# Fitting a nanobody to a DUF5666 domain

How do you grip a loop whose side chains offer mostly grease? On this DUF5666 domain-containing protein from Cyanophyceae, the site combined a loop rich in methionine and other nonpolar residues with an acidic patch and neighboring strands. A binder had to cover hydrophobic surface while accommodating carboxylates and exposed backbone. All structures and binding outcomes here were computed, not measured.

Target sequence: MIEVTGTIDKQDVGVGTWVIKATDGTVYELRQLPNDLKQKGLKAVVTGTVLEDAMSIAMVGPILSVTKAATL

Starting nanobody (VHH): QVQLVETGGGSVQAGDSLTLSCAASERLSSLSRIGWYRQVPGKEREPVAALTIRRDTPNYADSVEGRFTISRDNAKNTMYLRMSSLKPEDTAVYYCAALERPRERPSPVYWGQGTQVTVSS

Predicted complex (target, then binder):
Amino acid sequence: MIEVTGTIDKQDVGVGTWVIKATDGTVYELRQLPNDLKQKGLKAVVTGTVLEDAMSIAMVGPILSVTKAATL
Amino acid sequence: QVQLVETGGGSVQAGDSLTLSCAASERLSSLSRIGWYRQVPGKEREPVAALTIRRDTPNYADSVEGRFTISRDNAKNTMYLRMSSLKPEDTAVYYCAALERPRERPSPVYWGQGTQVTVSS
């Protein structure tokens, strides 16, 4: 379980991929991001689990399954 | 930290096959995903194929499914993209990419320098 602070964005990969661009420079592909946080440019804190073996055609970064999220 | 070198690009005719190779400087088992992107000049890079290493499970873009196959050879630290039934719209610079298993931050994606594939009608 990790906590990530960063900026929400949508990448044009596949059918469109929501990511958080973490303050440390890591880009996480997000799974189960709440709909109210699906906003490009939104500053947020998300908490979740990294899915090391999940499939994705997107090579944007590690995959994070969100369990908690809040806007800043 | 991870170096990737593509080889195998070239010029072929529509309907031909071509196999790209990507040699990695690290063991493939230290990676979580490997993949291929392509870029037509003036456009954004687009994904072509990816392989989840531990699951040995491929994933493909709709435009190439059934024609392209991603694979790997762990002993050679090399991944491949076998492309068949090539079309002129497959013309692009092809890049391999790799993601290390996330251990510490930051966790960047590593890219090769690219290899040109040209398909003439």

Numbering is sequential along each chain, not by an antibody scheme. Every change was made in the binder, and "the parent" means the best design at that point.

## Trial 1: p.Thr52Lys

Bearing p.Thr52Lys, the binder was predicted to bind far less strongly. In CDR2, Thr52 had rested against the target's Asp53. Lysine might look like a natural partner for that acid, but the variant had no reliable pose, perhaps because the long side chain lacked room.

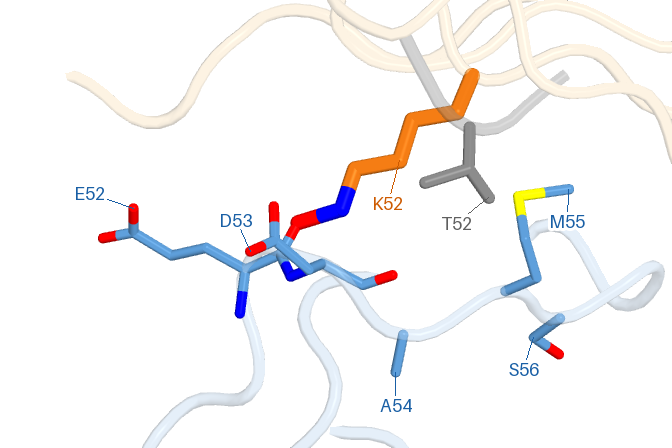
p.Thr52Lys near target Asp53 and Met55, with the old side chain gray, the new one orange and target residues blue. Only one of the repeated predictions is pictured each time, with dashes for its possible hydrogen bonds; the text counts only contacts that most of the models share.

## Trial 2: p.Thr52Phe

p.Thr52Phe seemed to diminish predicted affinity sharply. Replacing the small side chain beside target Asp53 with a ring again left the pose uncertain. Since charged and aromatic replacements both failed, size was the likelier problem.

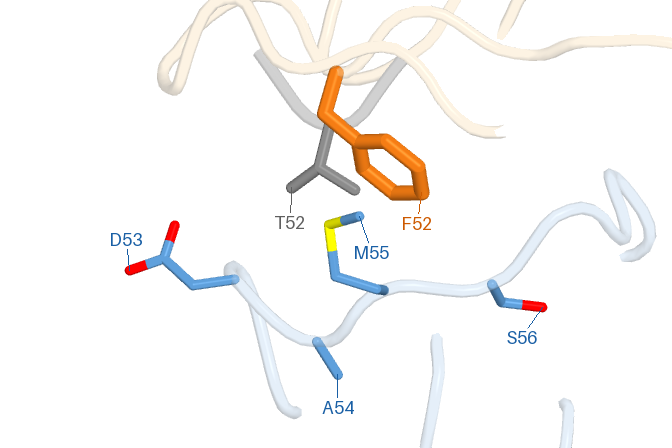
p.Thr52Phe beside target Asp53, Ala54 and Met55.

## Trial 3: p.Arg33Phe

p.Arg33Phe appeared highly detrimental to modeled binding. This CDR1 arginine had hydrogen-bonded to the backbone of target Ala58 and Gly61 while lying against Met59 and Ile63. Phenylalanine offered nonpolar surface but no side-chain donors, and no dependable complex emerged.

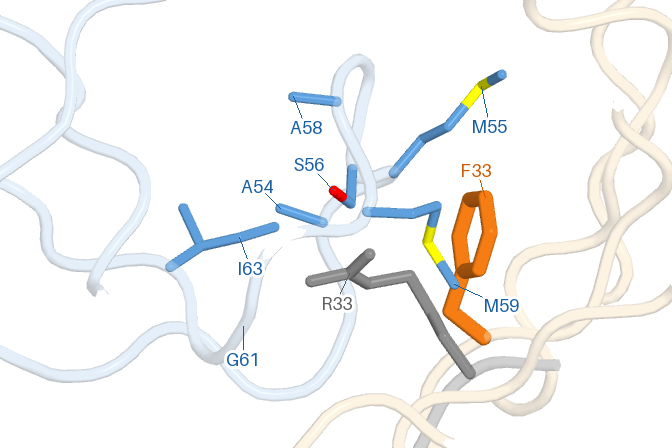
p.Arg33Phe among target Ala58, Met59, Gly61 and Ile63.

## Trial 4: p.Arg33Tyr

With p.Arg33Tyr, the binder was expected to hold the target much more weakly. Its placement was again uncertain. One hydroxyl on a rigid ring probably could not replace a guanidinium bridging separate points on the target's backbone.

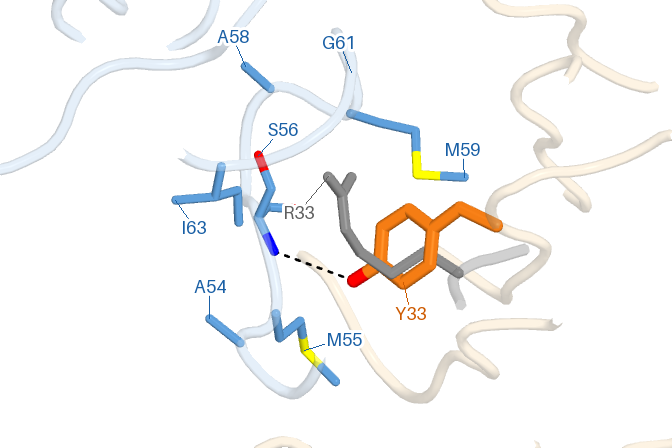
p.Arg33Tyr near target Ala58, Met59 and Gly61.

## Trial 5: p.Leu99Ile

p.Leu99Ile seemed to enhance predicted affinity. In CDR3, leucine had contacted target Gly61 and Pro62; isoleucine kept both and added Met59. Binder Arg101 also gained packing against Glu52 and a salt bridge to Asp53, although binder Ser107 left Pro62. Branching closer to the backbone may have suited the loop's contour. This variant became the parent.

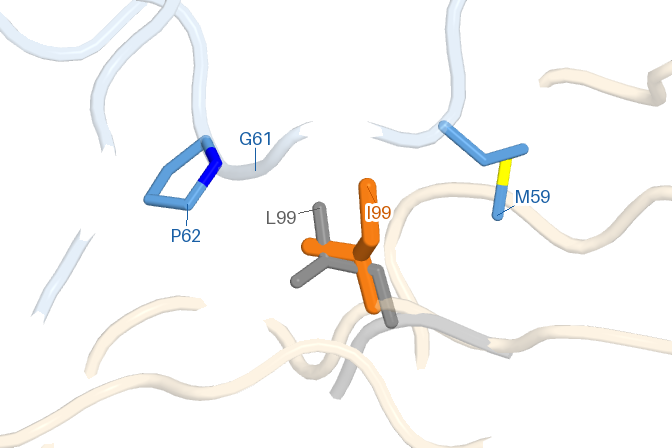
p.Leu99Ile against target Met59, Gly61 and Pro62.

## Trial 6: p.Ser107Gly

p.Ser107Gly appeared detrimental to computed binding. The backbone of this CDR3 serine had hydrogen-bonded to target Thr26, whereas glycine only grazed Pro62. Binder Pro106 picked up target Tyr28 and Pro62, but Ile99 and CDR2 lost contacts. Glycine can make the same backbone bond, so its flexibility may have let the loop shift.

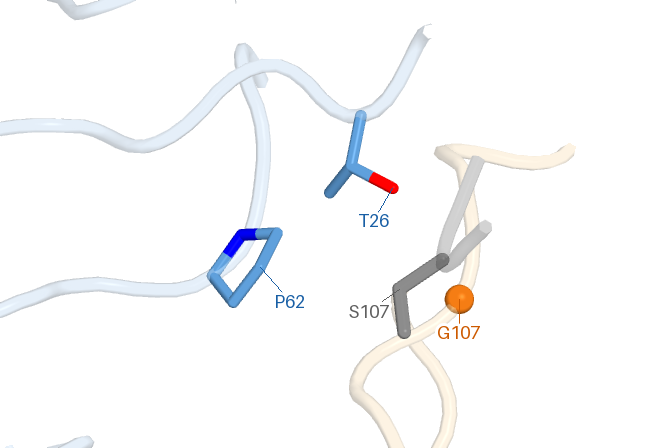
p.Ser107Gly near target Thr26 and Pro62.

## Trial 7: p.Arg33His

Carrying p.Arg33His, the binder was predicted to bind far more weakly, with no trustworthy pose. Histidine can donate hydrogen bonds, but it presumably lacked arginine's reach to the backbone of target Ala58 and Gly61.

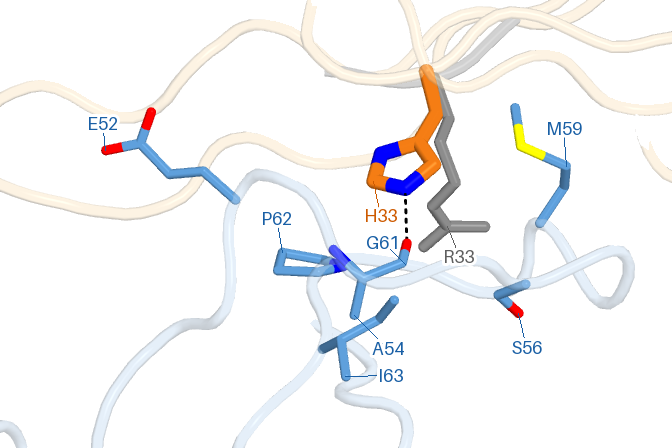
p.Arg33His near target Met59, Gly61 and Ile63.

## Trial 8: p.Gly35Trp

p.Gly35Trp seemed to cut predicted affinity severely. Gly35, in CDR1, had only brushed target Met59, which could suggest a gap to fill. The tryptophan variant found no convincing pose, so the methionine probably needed that space.

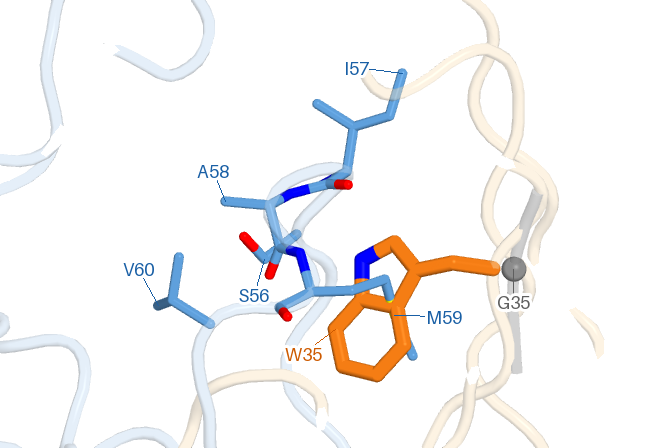
p.Gly35Trp, overlaid on the parent's pose, near target Ala58, Met59 and Val60.

## Trial 9: p.Val109Phe

p.Val109Phe appeared very damaging to modeled binding. In the parent, this CDR3 valine sat against target Val60; phenylalanine met Met59 instead. Binder Arg33 lost its bond to Ala58, and binder Ala50 and Asn59 came off Ile57. The ring likely pushed the target loop out of its seat.

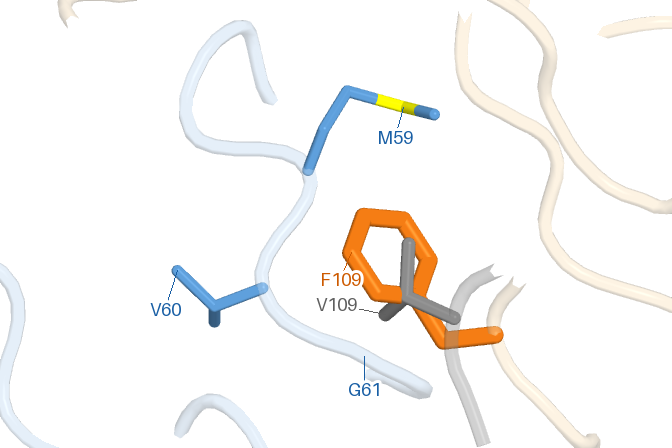
p.Val109Phe beside target Met59, Val60 and Gly61.

## Trial 10: p.Val109Ile

Bearing p.Val109Ile, the binder was also expected to bind far less strongly. One extra carbon beside target Val60 left no credible pose. Tight space would fit both results here, though the contacts did not explain so large an effect.

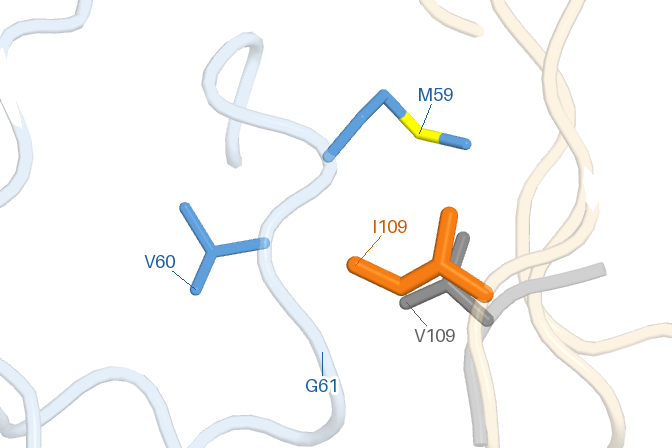
p.Val109Ile beside target Met59 and Val60.

## Trial 11: p.Pro102Phe

p.Pro102Phe seemed to raise predicted affinity. The CDR3 proline had touched target Val50 and Glu52. Phenylalanine spread across Ile2, Tyr28, Val50 and Pro62, and its backbone, now with the NH that proline lacks, hydrogen-bonded to Glu52. Binder Ser32 also bonded to that residue's backbone.

Covering this nonpolar patch apparently outweighed losing the salt bridges from binder Arg101 to Glu52 and Arg105 to Asp24, plus Ile99's contact with Pro62. The change joined p.Leu99Ile in the parent.

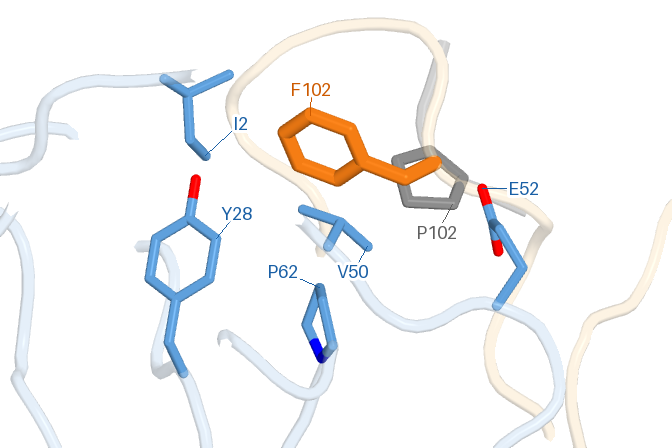
p.Pro102Phe among target Ile2, Tyr28, Val50, Glu52 and Pro62.

## Trial 12: p.Pro106Glu

p.Pro106Glu appeared strongly detrimental to predicted binding. Pro106, in CDR3, had leaned on target Asp24, while glutamate merely skimmed Thr26. Binder Arg101 also stopped packing against Glu52. Either charge repulsion or a looser loop could have contributed.

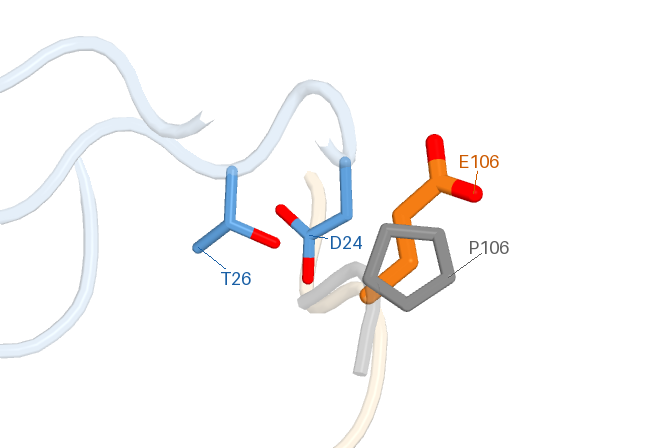
p.Pro106Glu near target Asp24 and Thr26.

## Trial 13: p.Pro106Ala

With p.Pro106Ala, modeled binding was again much weaker. Alanine hardly reached target Asp24 or Thr26, and binder Arg101 again lost its packing on Glu52, though Ser107 regained Pro62. Because a neutral replacement also failed, proline's ring and backbone constraint probably mattered more than charge.

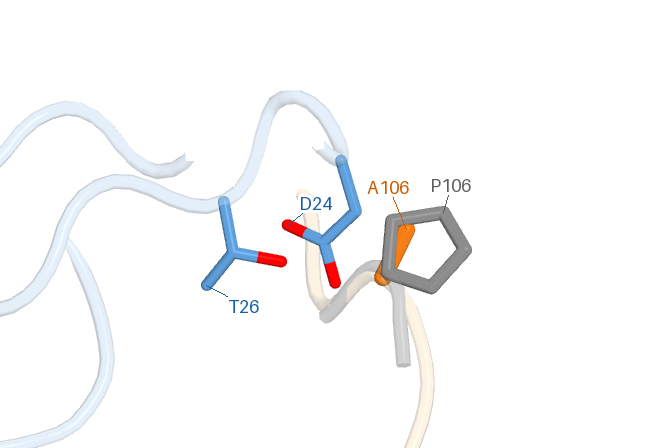
p.Pro106Ala near target Asp24 and Thr26.

## Trial 14: p.Ala97Thr and p.Glu100Pro

Together, p.Ala97Thr and p.Glu100Pro seemed to enhance predicted affinity. Both lay in CDR3. Threonine kept alanine's contact with target Met59, while position 100 had no lasting target contact before or after. Binder Ile99 recovered Pro62, Thr52 traded Asp53 and Ala54 for Met55, and Val109 left Val60.

Threonine may have fitted more snugly, or proline may have stiffened the loop, but neither was tested alone. Both were carried forward.

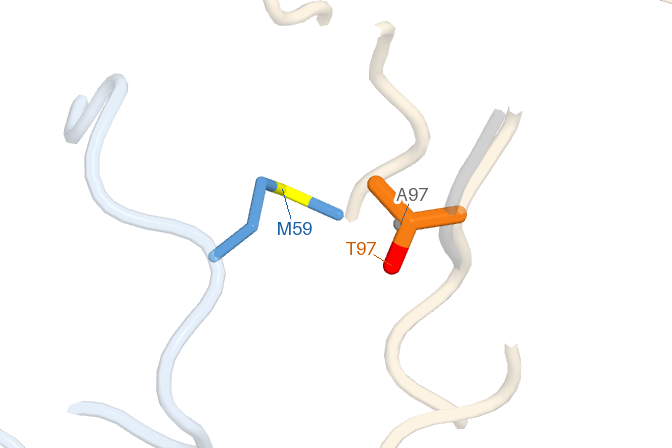
p.Ala97Thr, one of the paired changes, beside target Met59.

## Trial 15: p.Arg54Glu

p.Arg54Glu appeared largely inconsequential for computed binding. The CDR2 arginine's salt bridge to target Asp53 disappeared, but glutamate still lay against that residue, and binder Thr52 returned from Met55 to Asp53 and Ala54. The bridge may have contributed little, or that rearrangement compensated. The parent kept arginine.

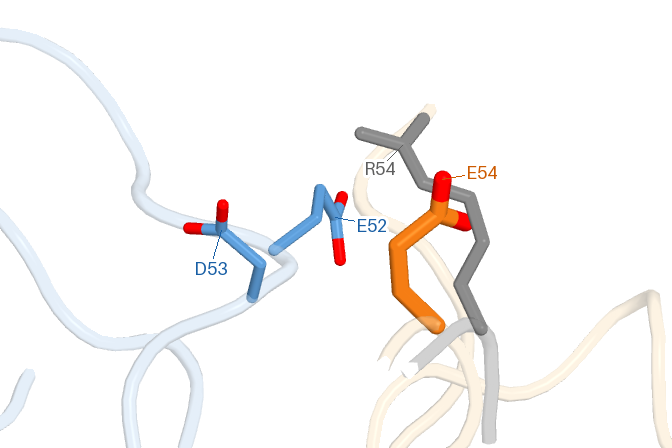
p.Arg54Glu near target Glu52 and Asp53.

## Trial 16: p.Phe102Tyr

Bearing p.Phe102Tyr, the binder was predicted to bind about as strongly as the parent. Tyrosine preserved the ring's contacts and the backbone bond to target Glu52, and added a hydrogen bond to Tyr28. That bond perhaps only repaid the cost of desolvating the hydroxyl. Phenylalanine stayed.

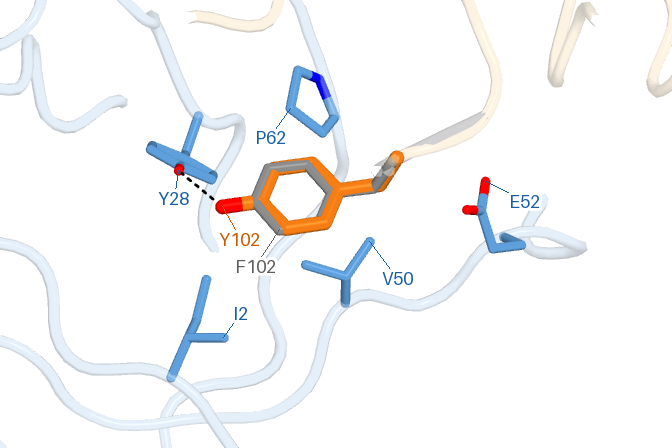
p.Phe102Tyr among target Ile2, Tyr28, Val50 and Pro62.

## The resulting design

The best design came from trial 14 and combined p.Ala97Thr, p.Leu99Ile, p.Glu100Pro and p.Pro102Phe, all in CDR3. Its interface was confidently modeled, and its predicted binding was far better than the starting nanobody's.

Final sequence: QVQLVETGGGSVQAGDSLTLSCAASERLSSLSRIGWYRQVPGKEREPVAALTIRRDTPNYADSVEGRFTISRDNAKNTMYLRMSSLKPEDTAVYYCTAIPRFRERPSPVYWGQGTQVTVSS

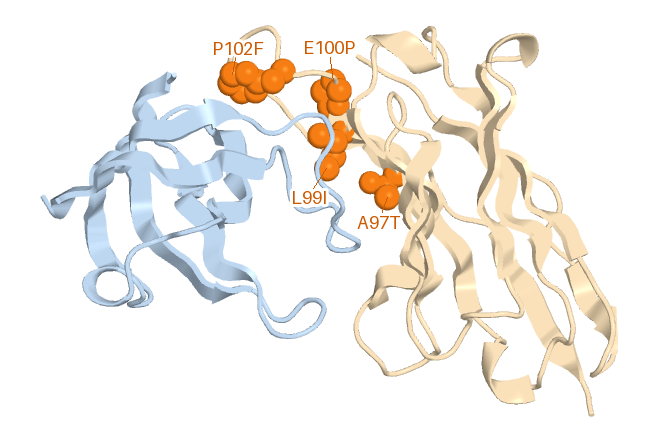
The final complex, with the target pale blue, the binder pale orange and changed side chains as orange spheres.

## What this target wants

The predictions favored a close fit around the target's Met55–Pro62 loop. Binder Arg33 supplied long-reaching donors for its backbone, finally at Ser56 and Gly61, while compact Thr97 and Ile99 joined framework Tyr37 around Met59. Binder Pro47, Ala50 and Asn59 covered target Ile57, though these and Tyr37 were never varied.

Added bulk was favored at binder position 102, where either phenylalanine or tyrosine covered target Ile2, Tyr28, Val50 and Pro62. The models also preferred keeping binder Pro106 against target Asp24 and Ser107 bonded to Thr26.

On these predictions, avoid rings at binder position 33, larger side chains at 35, 52 and 109, and extra flexibility at 106 and 107. Shape and backbone hydrogen bonding looked like better guides than pairing charges with the target's acids.